# Recognition of the FlgN helices by a minibinder

The target was the flagellar protein FlgN from Actinomycetota, possibly a single domain of it. The site lay along two helical stretches, one near each end of the chain, where hydrophobic side chains were bordered by polar and charged ones.

Target sequence: MPQSILQRRLVDVSERLKRLRAELAVTDEQLAFLEDEADDARLRALVAETPLGDVEARDARRHADALTRHRDALTRSVADLVREQDALLDRMSADLSAH

The binder, 85 residues long, met this surface with its first and third helices.

Starting design: SKRLRKAAQVAQQIAAHVQNNEYASEESVEFADKAEEYANEVEGMLDAGVPLSDDETNAKIDTLVDFIIGLLKILEEAAKIAAHA

Modelled complex:
């Protein structure tokens, strides 16, 4: 693989990785907030024993679960980029060792 | 830990290529010296068994990758100068 292509790929992968890790950190903060909201709504529903309380608890749990799926997808994307970055570094190390 | 050592070793290897390049400027050789110094410090930490969190490890890899990208740009520019010498 030509050095200019390797360099471009390394720049691209590394910038994407930095971006996704930043998004993951924000998503983790948002998820912590939604989990607290879902737990609060659950406790209010237990006390109130009303249909409105039950709807609010279900909706809050649904929002937290949706964000959990998003966080998990980001985690998989980060893992894929880490593997690609590592493969690029391996190729560079192998190319340099050939001489 | 393995990823971090690999990144440090790649940075060291490319820095040596810049340091030995007859067309690399004084500023480029100074940049290579800094990359090598940083990579040597990283390897020293790994050899001493200094514990690093995942966040610390990722930050050091990011710094090493930034050095690698800069070194590759320097080698590309030096090659252009050599082609016109």

All structures and effects on binding described here were computed, not measured. Each round made one change to the best design so far.

## Contacts along the first and third helices

Round 1 made p.Lys6Asn in the binder's first helix, where the lysine lay against target Asp90 and formed a salt bridge with it. Predicted binding was essentially unchanged. The asparagine hydrogen-bonded to the same aspartate, suggesting that a neutral partner could stand in for the charged one. Lys6 was retained.

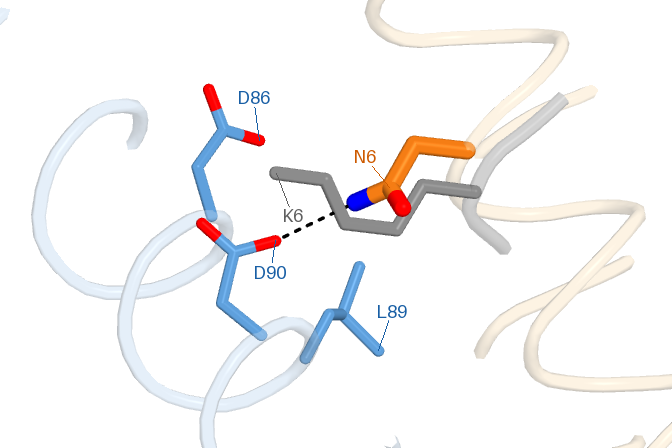
Binder change p.Lys6Asn beside target Asp86, Leu89 and Asp90, with the old side chain gray, the new one orange and target residues blue. Each close-up shows one of several predicted models, with close polar atoms joined by dashes; some don't hold up in repeat predictions, and the text doesn't count them.

One turn along, binder Val10 only grazed target Leu89, Met92 and Ser93. Its replacement in round 2, p.Val10Ser, matched the starting design in silico and was not kept. The serine hydrogen-bonded to target Ser93, while binder Gln13 gained a hydrogen bond to target Ser97 and binder Ile68 met target Met92. The new bonds may only have repaid the cost of taking polar groups out of water.

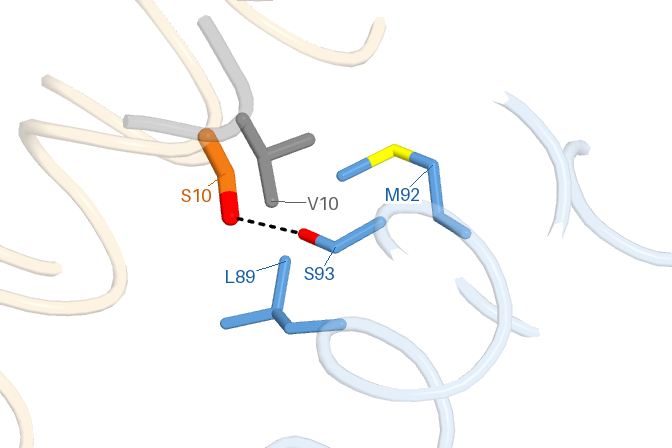
Binder change p.Val10Ser with target Leu89, Met92 and Ser93.

Round 3 introduced p.Val65Phe in the third helix, at a valine resting on target Leu10. The variant performed about as well as the start in silico, and valine stayed. The ring reached target Gln85 and Leu89 as well as Leu10, and binder Asp62 paired with target Arg21, but binder His17 left target Leu96 and binder Leu72 left target Gln3. Gains near the ring were perhaps offset by these more distant losses.

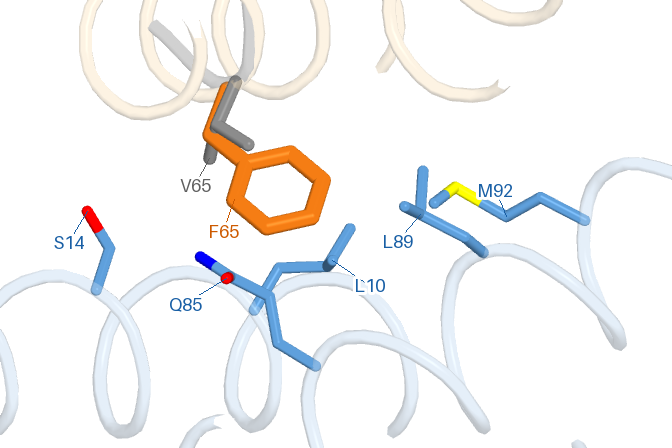
Binder change p.Val65Phe among target Leu10, Ser14, Gln85, Leu89 and Met92.

In round 4, p.Asp66Tyr replaced a third-helix aspartate that formed a salt bridge with target Lys18. The change was predicted to leave binding much as it was, and was set aside. The tyrosine found no lasting partner on the target, so the original ion pair probably contributed little, as is common near solvent.

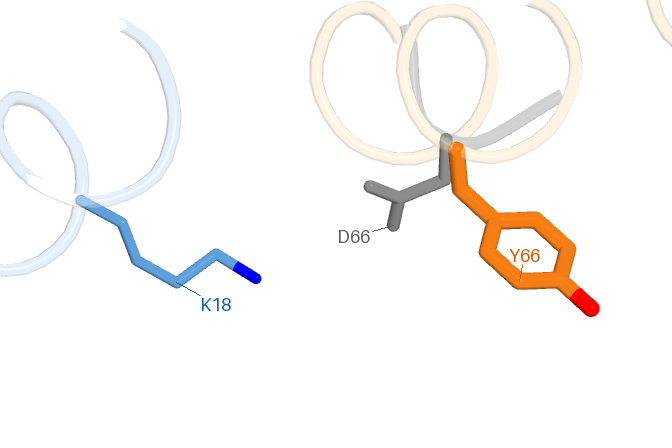
Binder change p.Asp66Tyr opposite target Lys18.

## The edge near the target's N-terminus

Binder Lys73, farther along the third helix, brushed target Gln7. Round 5 tested p.Lys73Leu, which made no appreciable difference in silico. Leucine settled against that glutamine, but the added contact was apparently too modest to matter, and the change was not adopted.

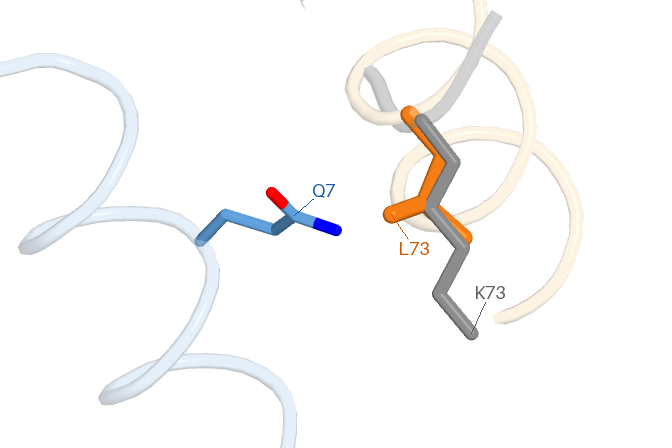
Binder change p.Lys73Leu next to target Gln7.

Round 6 made p.Glu76Ile in the same helix, where the glutamate had only marginal contact with target Gln3 and Gln7. This change was predicted to improve binding and was carried forward. Isoleucine nestled against target Gln3, Ser4 and Gln7. Elsewhere, binder Ile68 gained contact with target Leu10, and binder Leu72 lost target Gln3. Polar residues also present carbon surfaces, which a branched hydrophobic side chain probably covered better than a strongly hydrated carboxylate could.

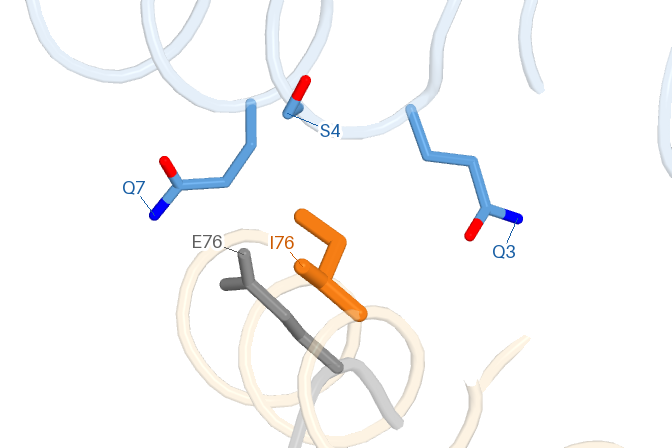
Binder change p.Glu76Ile with target Gln3, Ser4 and Gln7.

With p.Ile76His, round 7 exchanged the isoleucine lying on those target residues for an imidazole-bearing side chain. The variant underperformed the best design so far in silico, so Ile76 remained. Histidine held no stable contact with the target, and binder Ile68 parted from target Leu10. Like glutamate, it seemed too polar or poorly shaped for this patch.

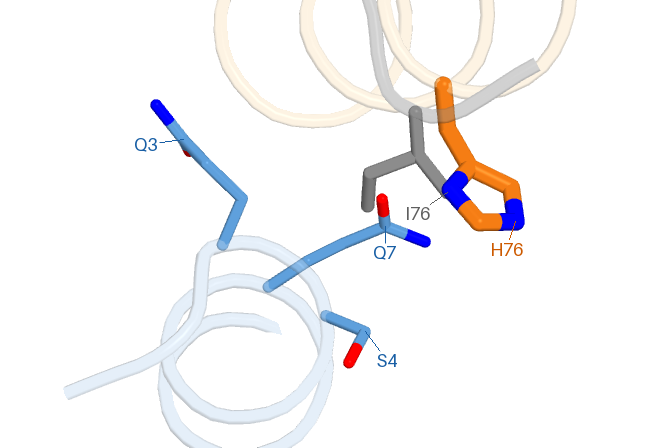
Binder change p.Ile76His with target Gln3, Ser4 and Gln7.

Round 8 repeated p.Lys73Leu, now alongside binder Ile76, with the lysine still only skimming target Gln7. Once more the predicted effect was neutral, and lysine was kept. Leucine again leaned on the glutamine, which suggested that the value of hydrophobic contact at this edge depended on its exact placement.

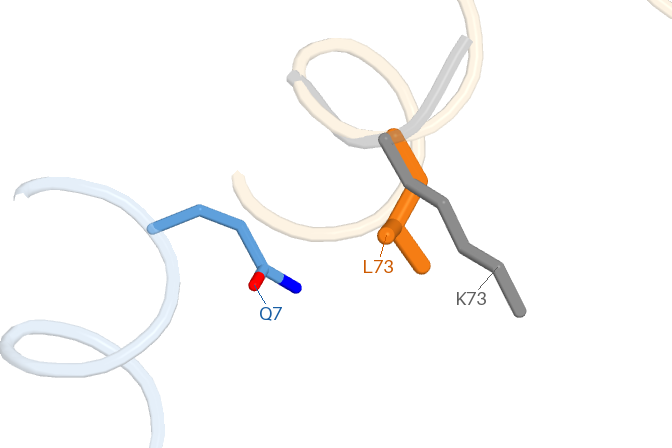
Binder change p.Lys73Leu beside target Gln7.

## The region around target Leu89 and Asp90

In the best design so far, binder Val10 sat against target Leu89 and Met92. Round 9 introduced p.Val10Gln, which outperformed that design in silico and was carried forward with Ile76. Glutamine preserved both contacts and hydrogen-bonded to target Asp90, Ser93 and the backbone of Leu89. Binder Gln13 also gained bonds to target Ser97 and the Ser93 backbone, although binder Lys6 and Ile68 gave up some packing. Unlike the shorter serine, glutamine was probably long enough to cover the hydrophobic surface while reaching the polar groups beside it.

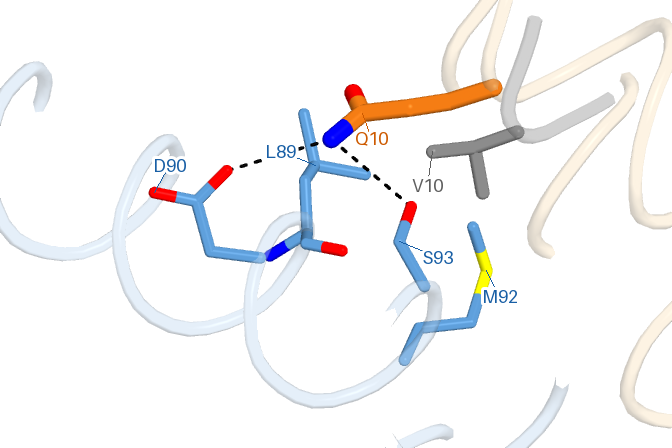
Binder change p.Val10Gln among target Leu89, Asp90, Met92 and Ser93.

Round 10 applied p.Val65Tyr to a valine that now only lightly touched target Ser14, Gln85 and Leu89. The change was predicted to impair binding and was dropped. Tyrosine pressed against target Leu10, Gln85 and Leu89, as phenylalanine had. Despite new polar contacts along the third helix, binder Gln10 lost its bonds to target Leu89 and Asp90, and binder Gln13 lost the target's Ser93 backbone. The ring may have disturbed a network that was absent when phenylalanine was tried, or its hydroxyl may have been costly to bury.

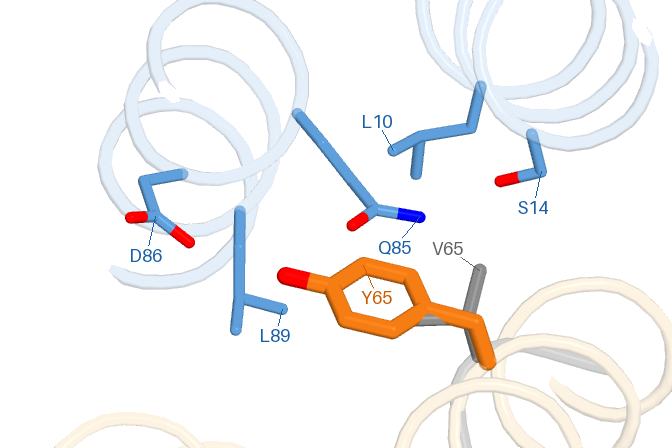
Binder change p.Val65Tyr among target Leu10, Ser14, Gln85, Asp86 and Leu89.

Round 11 returned to the lysine paired with target Asp90, through p.Lys6Arg. Computed binding held steady, and lysine stayed. Arginine made the same salt bridge, while binder Gln10 lost its bonds to target Ser93 and the Leu89 backbone. Those particular bonds therefore seemed dispensable in this setting.

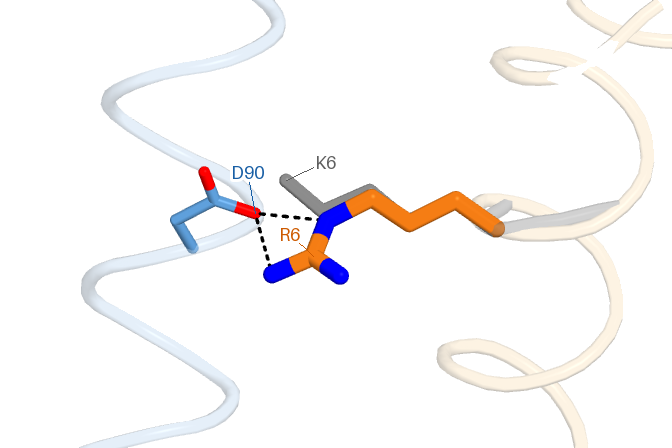
Binder change p.Lys6Arg opposite target Asp90.

## The start of the third helix and the first-helix face

Binder Thr57, early in the third helix, had no persistent contact with the target. In round 12, p.Thr57Ile proved neutral in silico and was not retained. Isoleucine made no steady contact either, so its extra hydrophobic surface presumably had nothing to cover.

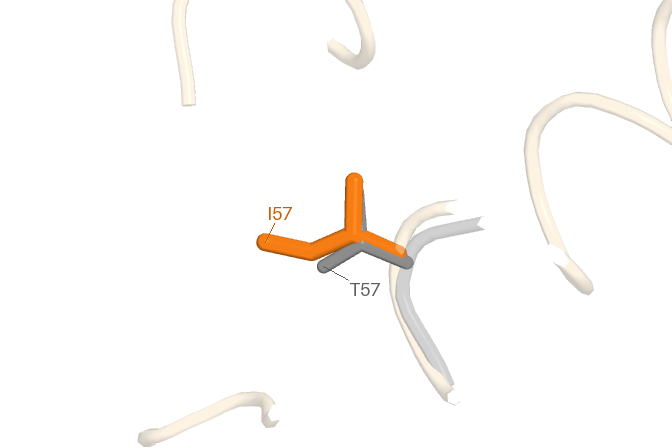
Binder change p.Thr57Ile, with no target residue near enough to be drawn.

Round 13 made p.Gln10His, replacing the glutamine that engaged target Leu89, Asp90, Met92 and Ser93. The two designs were about level in silico, and glutamine remained. Histidine kept the packing against target Leu89 and Met92 and the hydrogen bond to Asp90, but not the other bonds. That shared combination, which neither valine nor serine supplied, was plausibly what mattered at this position.

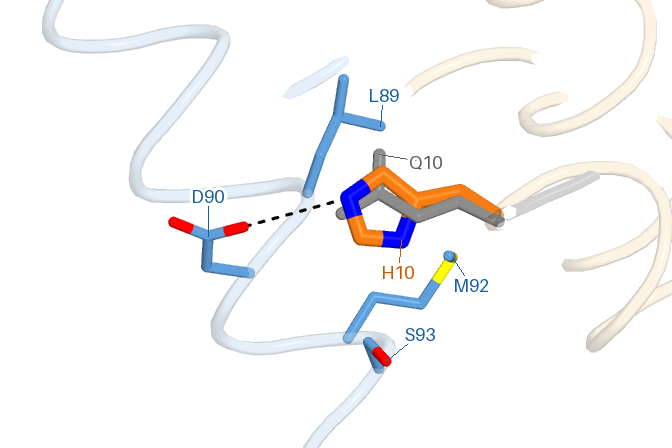
Binder change p.Gln10His among target Leu89, Asp90, Met92 and Ser93.

## The surroundings of target Arg21

In round 14, p.Asn58Asp altered a third-helix asparagine that lay against target Arg21 and hydrogen-bonded to it. No real shift in binding was predicted, so asparagine was kept. Aspartate formed a salt bridge with that arginine and binder Asp62 paired with target Lys18, while binder Arg3 lost its packing against target Asp86. The added attraction may have been cancelled by that loss and by the cost of dehydrating charges.

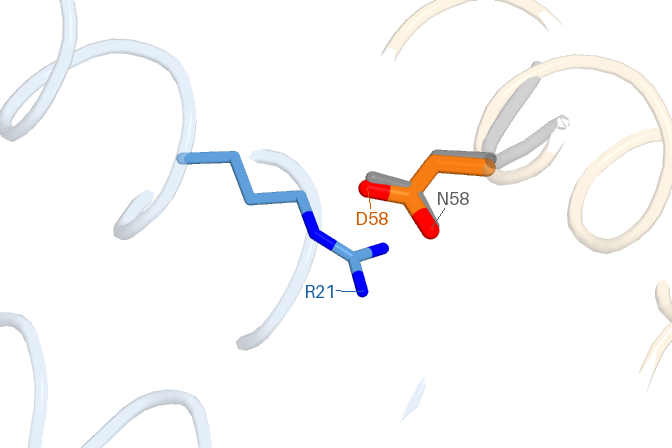
Binder change p.Asn58Asp beside target Arg21.

Binder Arg3, at the start of the first helix, rested on target Val82 and Asp86, hydrogen-bonded to Gln85 and formed a salt bridge with Asp86. It also lay close to the like charge of target Arg21. Round 15 tested p.Arg3Gln, which was predicted to impair binding severely and was discarded. Glutamine scarcely reached target Val82 and Asp86, and binder Gln10 and Gln13 lost hydrogen bonds, although binder Lys6 picked up a salt bridge to target Asp86. Arginine's reach and charge apparently outweighed any repulsion.

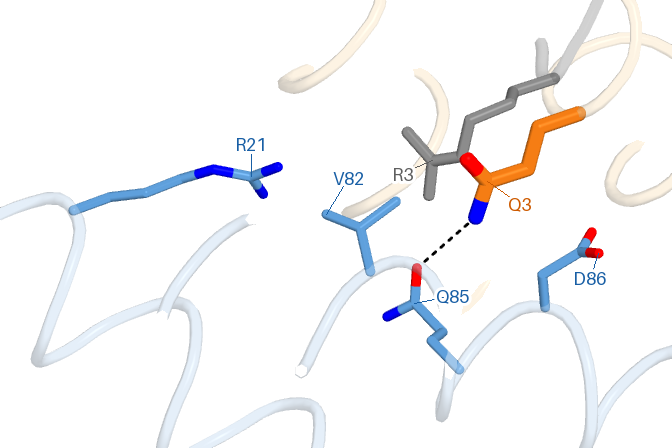
Binder change p.Arg3Gln with target Arg21, Val82, Gln85 and Asp86.

## The hydrophobic ridge from target Leu89 to Leu96

Round 16 introduced p.Val65His at the valine loosely adjoining target Ser14, Gln85 and Leu89. In silico it underperformed by a wide margin, and valine stayed. Histidine contacted target Gln85 and Leu89 and hydrogen-bonded to the former, but binder Arg3, Gln10 and Gln13 each lost contact with part of the target. Together with tyrosine, this suggested that a polar ring here was costly to bury and unsettled the first helix's fit.

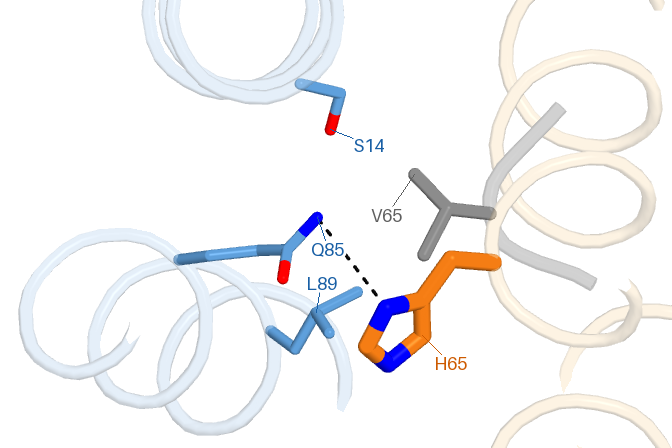
Binder change p.Val65His with target Ser14, Gln85 and Leu89.

In round 17, p.Ile14Trp enlarged a first-helix side chain seated on target Met92 and Leu96. The change was predicted to impair binding and was not kept. Tryptophan touched the same residues, but binder Ile68 and Leu72 both lost target Met92, and binder Gln10 lost its bond to the target's Leu89 backbone. The indole probably crowded a surface that smaller side chains had shared.

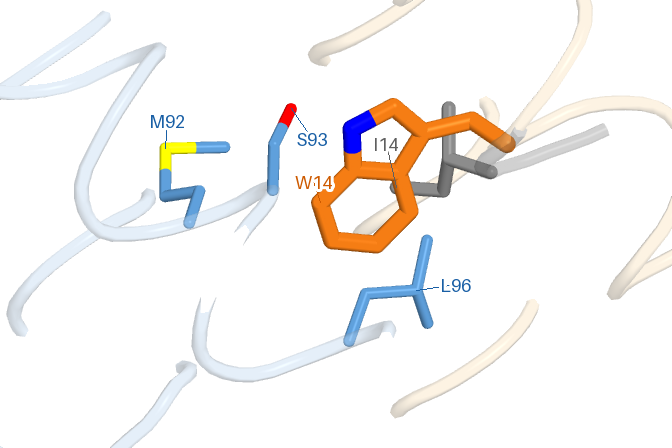
Binder change p.Ile14Trp with target Met92, Ser93 and Leu96.

## The interface as a whole

The best design overall carried p.Val10Gln and p.Glu76Ile. It far outperformed the starting design in silico, and its interface was predicted with confidence.

Final design: SKRLRKAAQQAQQIAAHVQNNEYASEESVEFADKAEEYANEVEGMLDAGVPLSDDETNAKIDTLVDFIIGLLKILIEAAKIAAHA

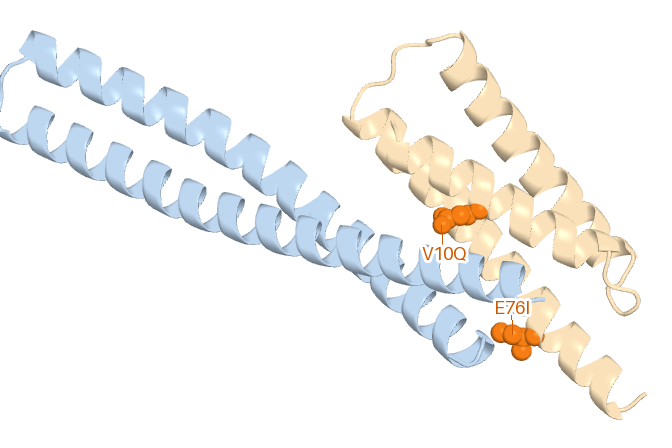
The final complex, with the target pale blue, the binder pale orange and the side chains that differ from the start as orange spheres.

On the binder's first helix, the predictions favored arginine at position 3, reaching target Val82, Gln85 and Asp86. At position 10 they favored glutamine or histidine, able both to cover target Leu89 and Met92 and to hydrogen-bond to Asp90. Isoleucine suited position 14, with binder Gln13 and His17 extending the contact around target Leu96. On the third helix, they favored keeping a compact valine at position 65 and placing a hydrophobic isoleucine at 76, against target Gln3, Ser4 and Gln7. Binder Ile68, Ile69 and Leu72 supplied the packing in between, though they were never varied.

The changes tried at binder positions 6, 57, 58, 66 and 73 mattered little to predicted binding, even when they added or removed a salt bridge. The predictions argued against giving up the binder's Arg3, and against a polar ring at position 65, tryptophan at 14, or glutamate or histidine at 76.